# Mutations at a nanobody interface with a Cupriavidus recombinase

The nanobody covered a largely helical surface of a Cupriavidus recombinase, where exposed hydrophobic side chains lay beside arginines and charged loops. All structures and outcomes described here were computed from models of the interface, not measured.

Target sequence: MPATHHPRATHNLAFYLSVIRLLIDGVRAGLTHAKLATLLNSSQLPSPSGSSWTSTSVKLALHKCKHPDERPSKIYQAICRLVFVGMLSREDGQVLTTRKGFGDIL

Starting nanobody: EVKLVESGGGLVQPGGSLRLSCAASGSISRPNLMGWYRQTPGKQRDLVADITRNGNTFYGDSVKGRFTISRDNTKNTVYLQMNSLKPEDTAVYYCYGVKRNLVEYWGQGTQVTVSS

Here is the predicted structure of the unmutated complex.
């Protein structure tokens, strides 16, 4: 049966950009994870697995973007891809991938 | 620092195959994402395929079903198997990588020419 998480398994770059822009905007605005999940769902942008967002899944998605070595993240991969092709600035992507504070130089 | 070295390009007839290799060397740390894009004169970069450290793959629409990307993490190398090649696949193919905090790098490219 088709549901809100159907058939986004092969989501394209435009889908990921939409999700990533909302995540960036929400982080910049200081939204709670619950409010950010509501924003994503009301925008009809399901998670990459096709499911609706929850506070927990937003929290996990944001954590994975800041800790790319722990577990694979389709959103982190999409950020990398979008920056590489020029659809997302490095500065915008770093809102999601950079730990807060100084010491970000490798 | 990480350096990328491509190999395996060349001239091939339509319907033929090529296998590209990209070895990451220099720095011990390896990229979270490695892949290939291609460039033809007068066109934007065309994202061909990429693969994560844990083996998740992505393919551009124009190559799905014809190209296969794989990764050997012990050699820090990615491979692109290119089958059923068409003249429109003619391009310079660049290996690329994206490391922590979105620092990106790419090789000097290898020419692939598909011509009858």

Numbering runs sequentially along each chain, not by an antibody scheme. Each trial mutated the parent, meaning the best nanobody so far, and only improvements were carried forward.

## Trial 1: D50Y, N54F and K99V

Together, D50Y, N54F and K99V decreased predicted affinity. In CDR2, D50 had formed a salt bridge with target R81 and N54 had rested against target P72, while K99 in CDR3 had grazed target Y76. The variant had no reliable placement; losing the bridge was one possible cause.

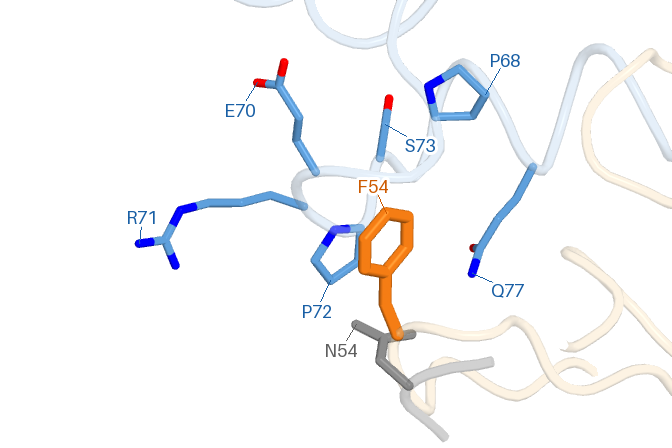
N54F overlaid on the parent's pose near target P72 and Q77, with the old side chain gray, the new one orange and target residues blue. Dashes in these pictures mark polar contacts in a single prediction; the text counts only contacts that most of the models share.

## Trial 2: T52L

T52L weakened the modelled interaction. This CDR2 threonine had lain against target Q77. Leucine is larger and lacks a hydroxyl, but the variant's pose was too uncertain to show whether either difference mattered.

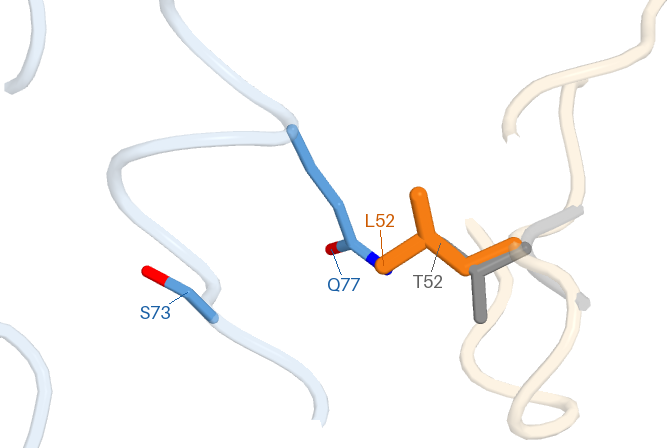
T52L overlaid on the parent's pose near target S73 and Q77.

## Trial 3: N32D

N32D brought a predicted loss. In CDR1, N32 had contacted target Y76. Aspartate added negative charge with little change in shape, but no dependable pose emerged to explain the result.

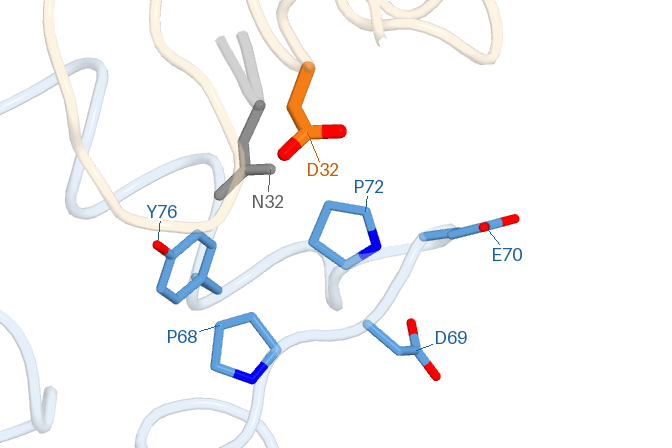
N32D near target P68, D69, E70 and Y76.

## Trial 4: N32V

Predicted affinity fell with N32V. A branched hydrocarbon replaced the amide beside target Y76, removing any chance of side-chain hydrogen bonding. Valine's own contacts remained unresolved.

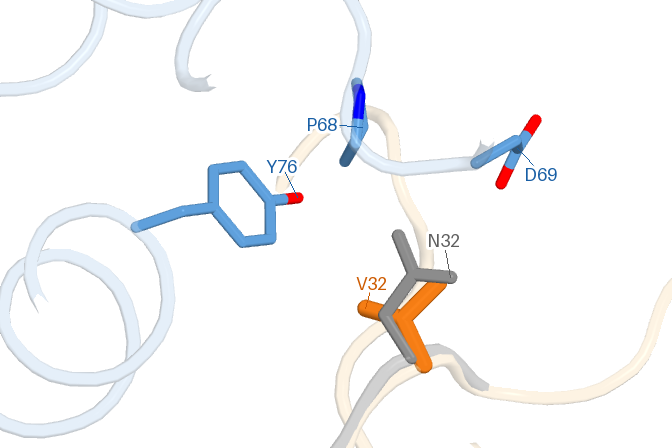
N32V overlaid on the parent's pose near target P68 and Y76.

## Trial 5: L33P, F58Y and Y96D

Combining L33P, F58Y and Y96D made the modelled interaction weaker. The original side chains had met target C80, R81 and F84, respectively. Proline restricts the backbone and aspartate is costly to bury, but the pose was uncertain and no single mutation could be blamed.

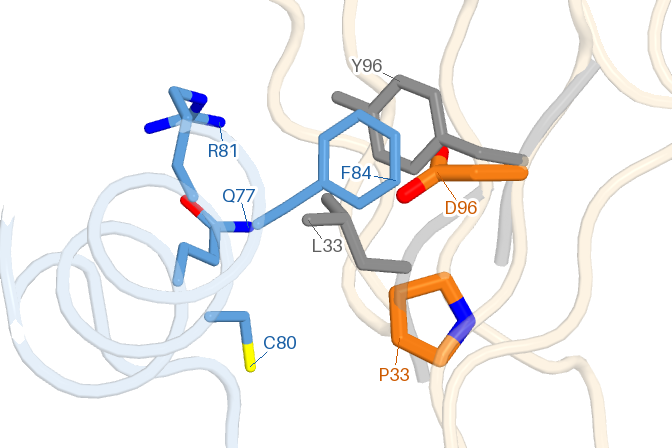
L33P and Y96D overlaid on the parent's pose near target C80 and F84.

## Trial 6: Y96R

Y96R decreased predicted affinity. Tyrosine had leaned against target F84, whereas the arginine variant could not be placed reliably. A charged group probably suited that nonpolar ring poorly.

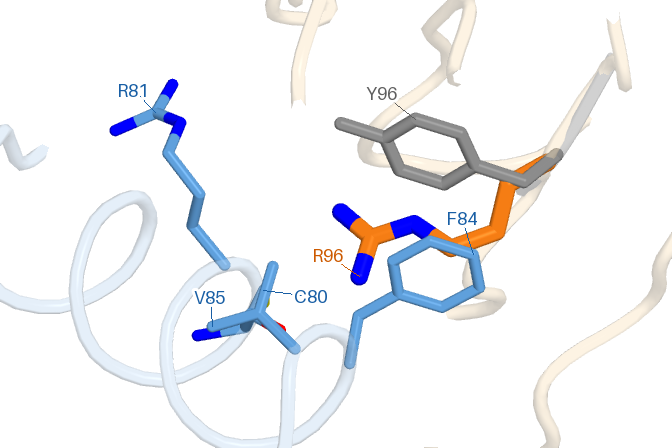
Y96R overlaid on the parent's pose near target R81 and F84.

## Trial 7: N54M, V98I and R100W

N54M, V98I and R100W jointly gave a predicted loss. The replaced residues had touched target P72, C80 and L106, respectively. Although R100W removed a positive charge near target R99, the combination yielded no convincing pose, and its individual effects could not be separated.

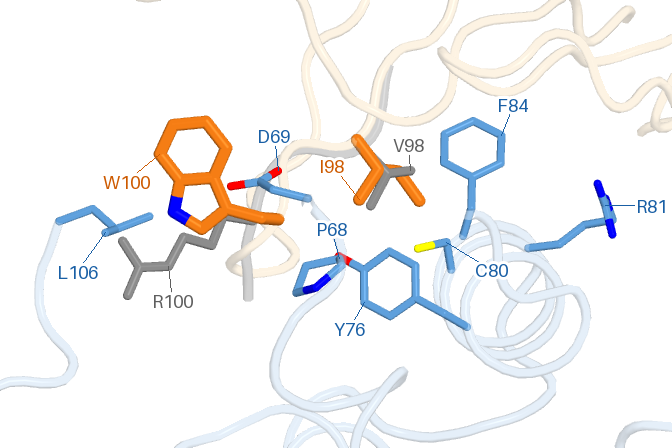
R100W and V98I overlaid on the parent's pose near target Y76, C80 and L106.

## Trial 8: N32D, N54D and K99Q

With N32D, N54D and K99Q, the modelled interaction became much stronger. D32 kept its contact with target Y76, added a hydrogen bond to it and reached target P68. D54 exchanged contact with target P72 for a salt bridge to R71, while Q99, like the lysine, only brushed Y76. Elsewhere, binder E104 gained a hydrogen bond to the target backbone at F84.

All three mutations were carried forward. Because N32D alone had been unfavorable, the gain apparently required at least one of its companions.

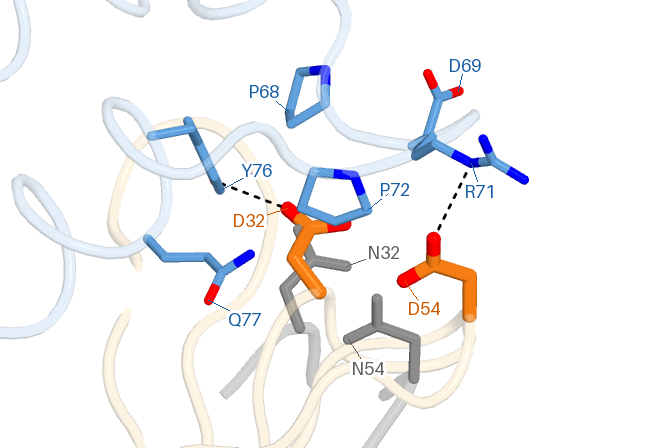
N32D and N54D near target P68, R71 and Y76.

## Trial 9: R53H, N56S and L102D

R53H, N56S and L102D produced a large predicted loss. R53 had hydrogen-bonded to the backbone of target D69, N56 had skimmed target Q77, and L102 had nestled among target I79, C80, G93, Q94 and T97. Charge in that partly hydrophobic recess was plausibly costly, although the mutations were not isolated and the pose was unresolved.

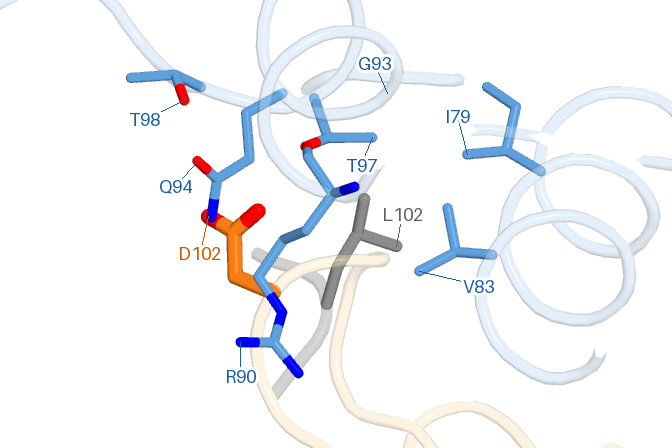
L102D overlaid on the parent's pose near target I79, G93 and T97.

## Trial 10: T52L

On the current parent, T52L increased predicted affinity and was kept. The pose shifted, with leucine retaining contact with target Q77 and meeting R81 instead of P72. Binder L33 gained contacts with target C80, R81 and F84, while others were lost, including that between binder D54 and target R71. The same mutation had been unfavorable in trial 2, so its value depended on the surrounding sequence.

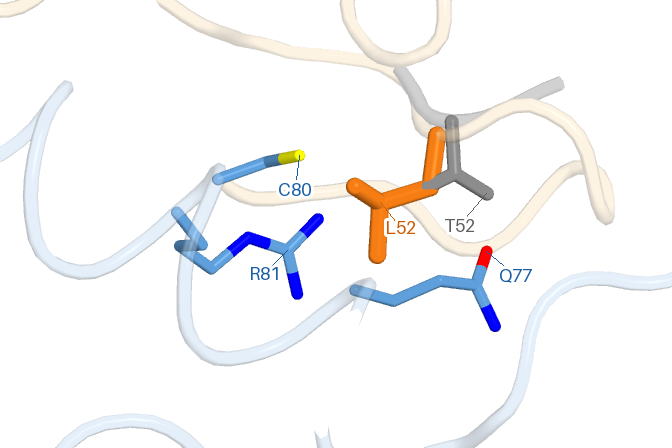
T52L near target Q77 and R81, with the parent overlaid on the new pose.

## Trial 11: L102Y

L102Y sharply decreased predicted affinity. Leucine had occupied the recess between target I79, C80 and the helix bearing G93, Q94 and T97. Tyrosine's rigid ring may have been the wrong shape for it, though no trustworthy pose showed this.

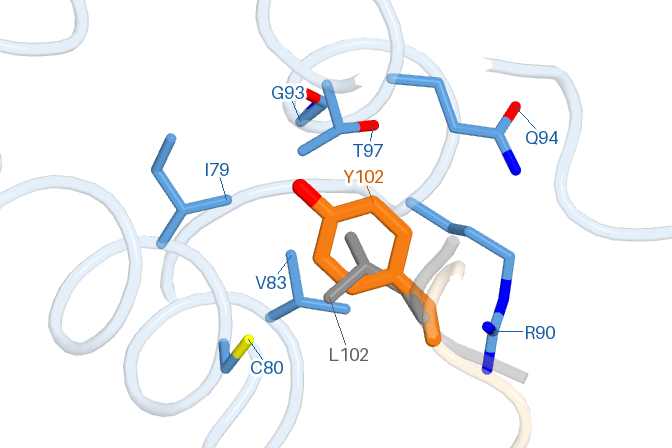
L102Y near target I79, C80, Q94 and T97.

## Trial 12: V98I

V98I strengthened the modelled interaction and joined the parent. Isoleucine preserved valine's contact with target C80 and also reached V83, suggesting that its extra carbon filled hydrophobic space. No such benefit had been visible in trial 7, on a different parent with other mutations present.

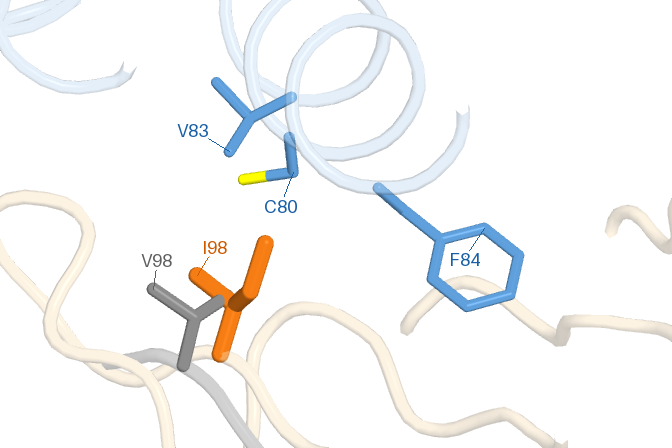
V98I near target C80, V83 and F84.

## Trial 13: R53N

R53N caused a large predicted loss. Arginine had hydrogen-bonded to the target backbone at D69 and E70 and lain along E70 and P72. Asparagine scarcely reached P72, and neighboring binder D54 lost its contacts with target Q77. The shorter side chain probably could not span the gap to this acidic loop.

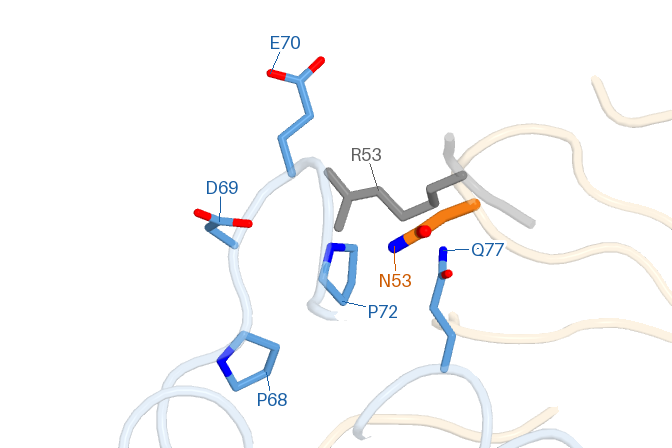
N53 in place of R53 (R53N) near target D69, E70 and P72.

## Trial 14: L102F

The modelled interaction became much weaker with L102F. Phenylalanine kept most of leucine's neighbors, losing target G93 and adding V83 and R90. However, binder N101 lost hydrogen bonds to target T97 and T98, and binder I98 lost contact with V83. Accommodating the ring apparently disturbed nearby parts of CDR3.

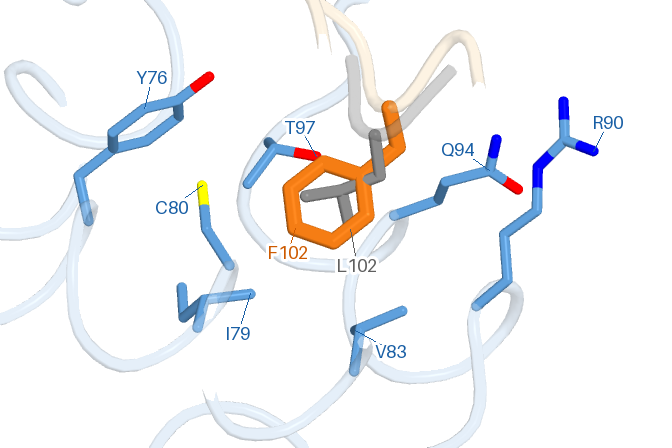
L102F near target I79, V83, R90 and T97.

## Trial 15: L102I

Predicted affinity dropped steeply with L102I. Leucine's seat between target I79 and T97 gave way to an uncertain pose. Isoleucine has the same size but branches closer to the backbone, suggesting that this recess selected for shape as well as hydrophobicity.

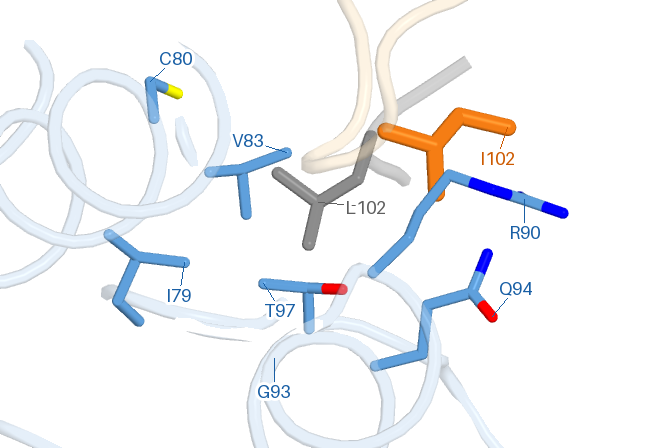
L102I overlaid on the parent's pose near target I79, C80 and T97.

## Trial 16: Y96I

Y96I gave a predicted gain and was retained. Isoleucine, like tyrosine, contacted target F84, and binder I98 now met F84 instead of V83. Binder R53 lost its hydrogen bonds to the target backbone at D69 and E70, a cost perhaps outweighed by better aliphatic packing around F84.

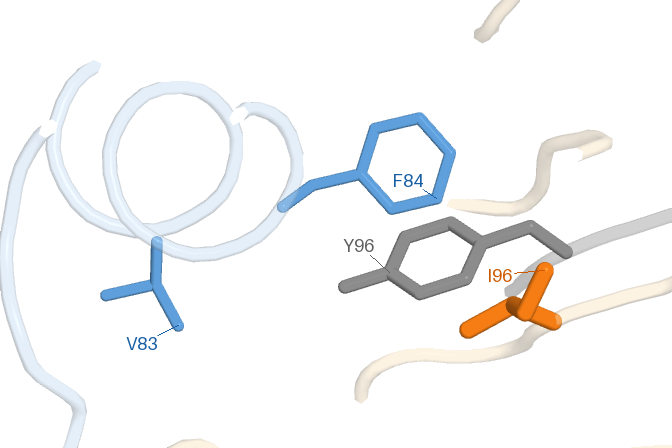
Y96I near target V83 and F84.

## Trial 17: D50Y

D50Y greatly decreased predicted affinity. Aspartate had paired with target R81 and touched F84, whereas tyrosine found no consistent partner. The pose shifted, and binder L47, R53 and N56 lost interactions with target V85, Q77 and R81, respectively. Consistent with trial 1, the salt bridge appeared to anchor CDR2.

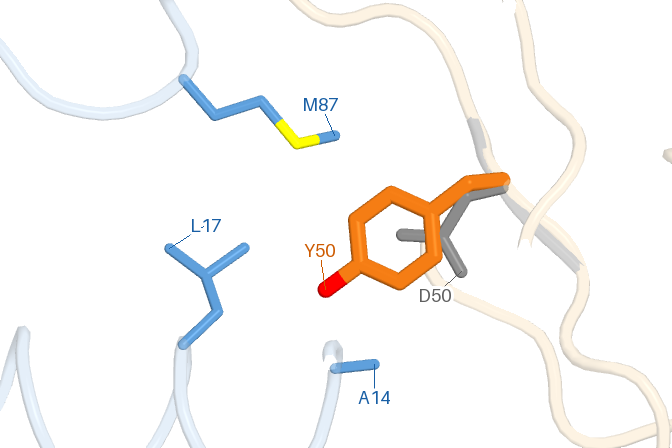
D50Y near target A14, L17 and M87, with the parent overlaid on the new pose.

## Trial 18: G35F

G35F greatly weakened the modelled interaction. Glycine in CDR1 had made only marginal contact with target F84. Phenylalanine pressed against it, but the pose shifted: binder L33 lost target R81 and F84, and binder Y37 lost its hydrogen bond to the F84 backbone. Despite new contacts elsewhere, the added bulk seemed to displace a better arrangement.

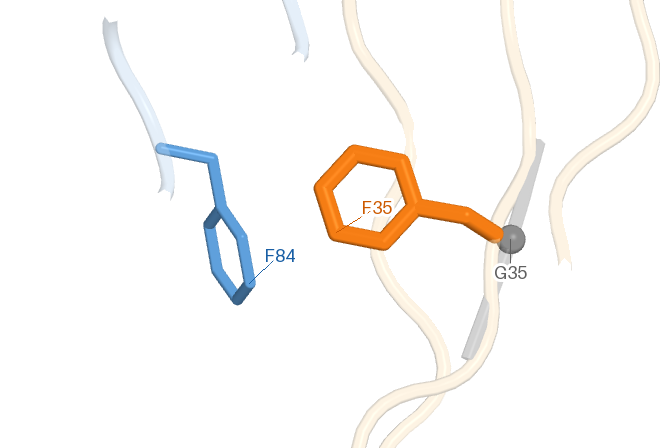
G35F near target F84, with the parent overlaid on the new pose.

## The final design

The best design came from trial 16 and carried N32D, T52L, N54D, Y96I, V98I and K99Q. Its interface was modelled with confidence, and its predicted affinity was far above that of the starting nanobody.

Final sequence: EVKLVESGGGLVQPGGSLRLSCAASGSISRPDLMGWYRQTPGKQRDLVADILRDGNTFYGDSVKGRFTISRDNTKNTVYLQMNSLKPEDTAVYYCIGIQRNLVEYWGQGTQVTVSS

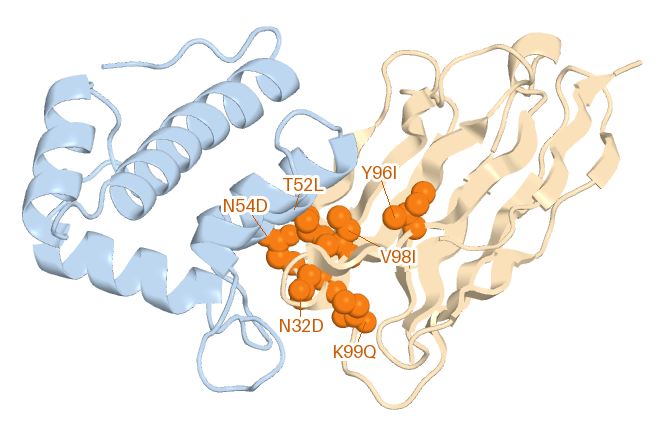
The final complex, with the target pale blue, the binder pale orange and side chains that differ from the start as orange spheres.

## What this target wants from a binder

The predictions favored aliphatic binder residues L33, I96 and I98 over the target's C80 and F84 patch, with leucine specifically at 102 in the adjoining recess. Around this core, they favored an acid at 50 for target R81, a long basic side chain at 53 for the E70 loop, and hydrogen bonds from binder D32, D54 and N101 to target Y76, Q77 and T97, respectively. D32 and L52 were favored only alongside other mutations.

The predictions argued against charge at binder position 96, aromatic bulk at 35, 50 or 102, altered branching at 102, and a shorter side chain at 53.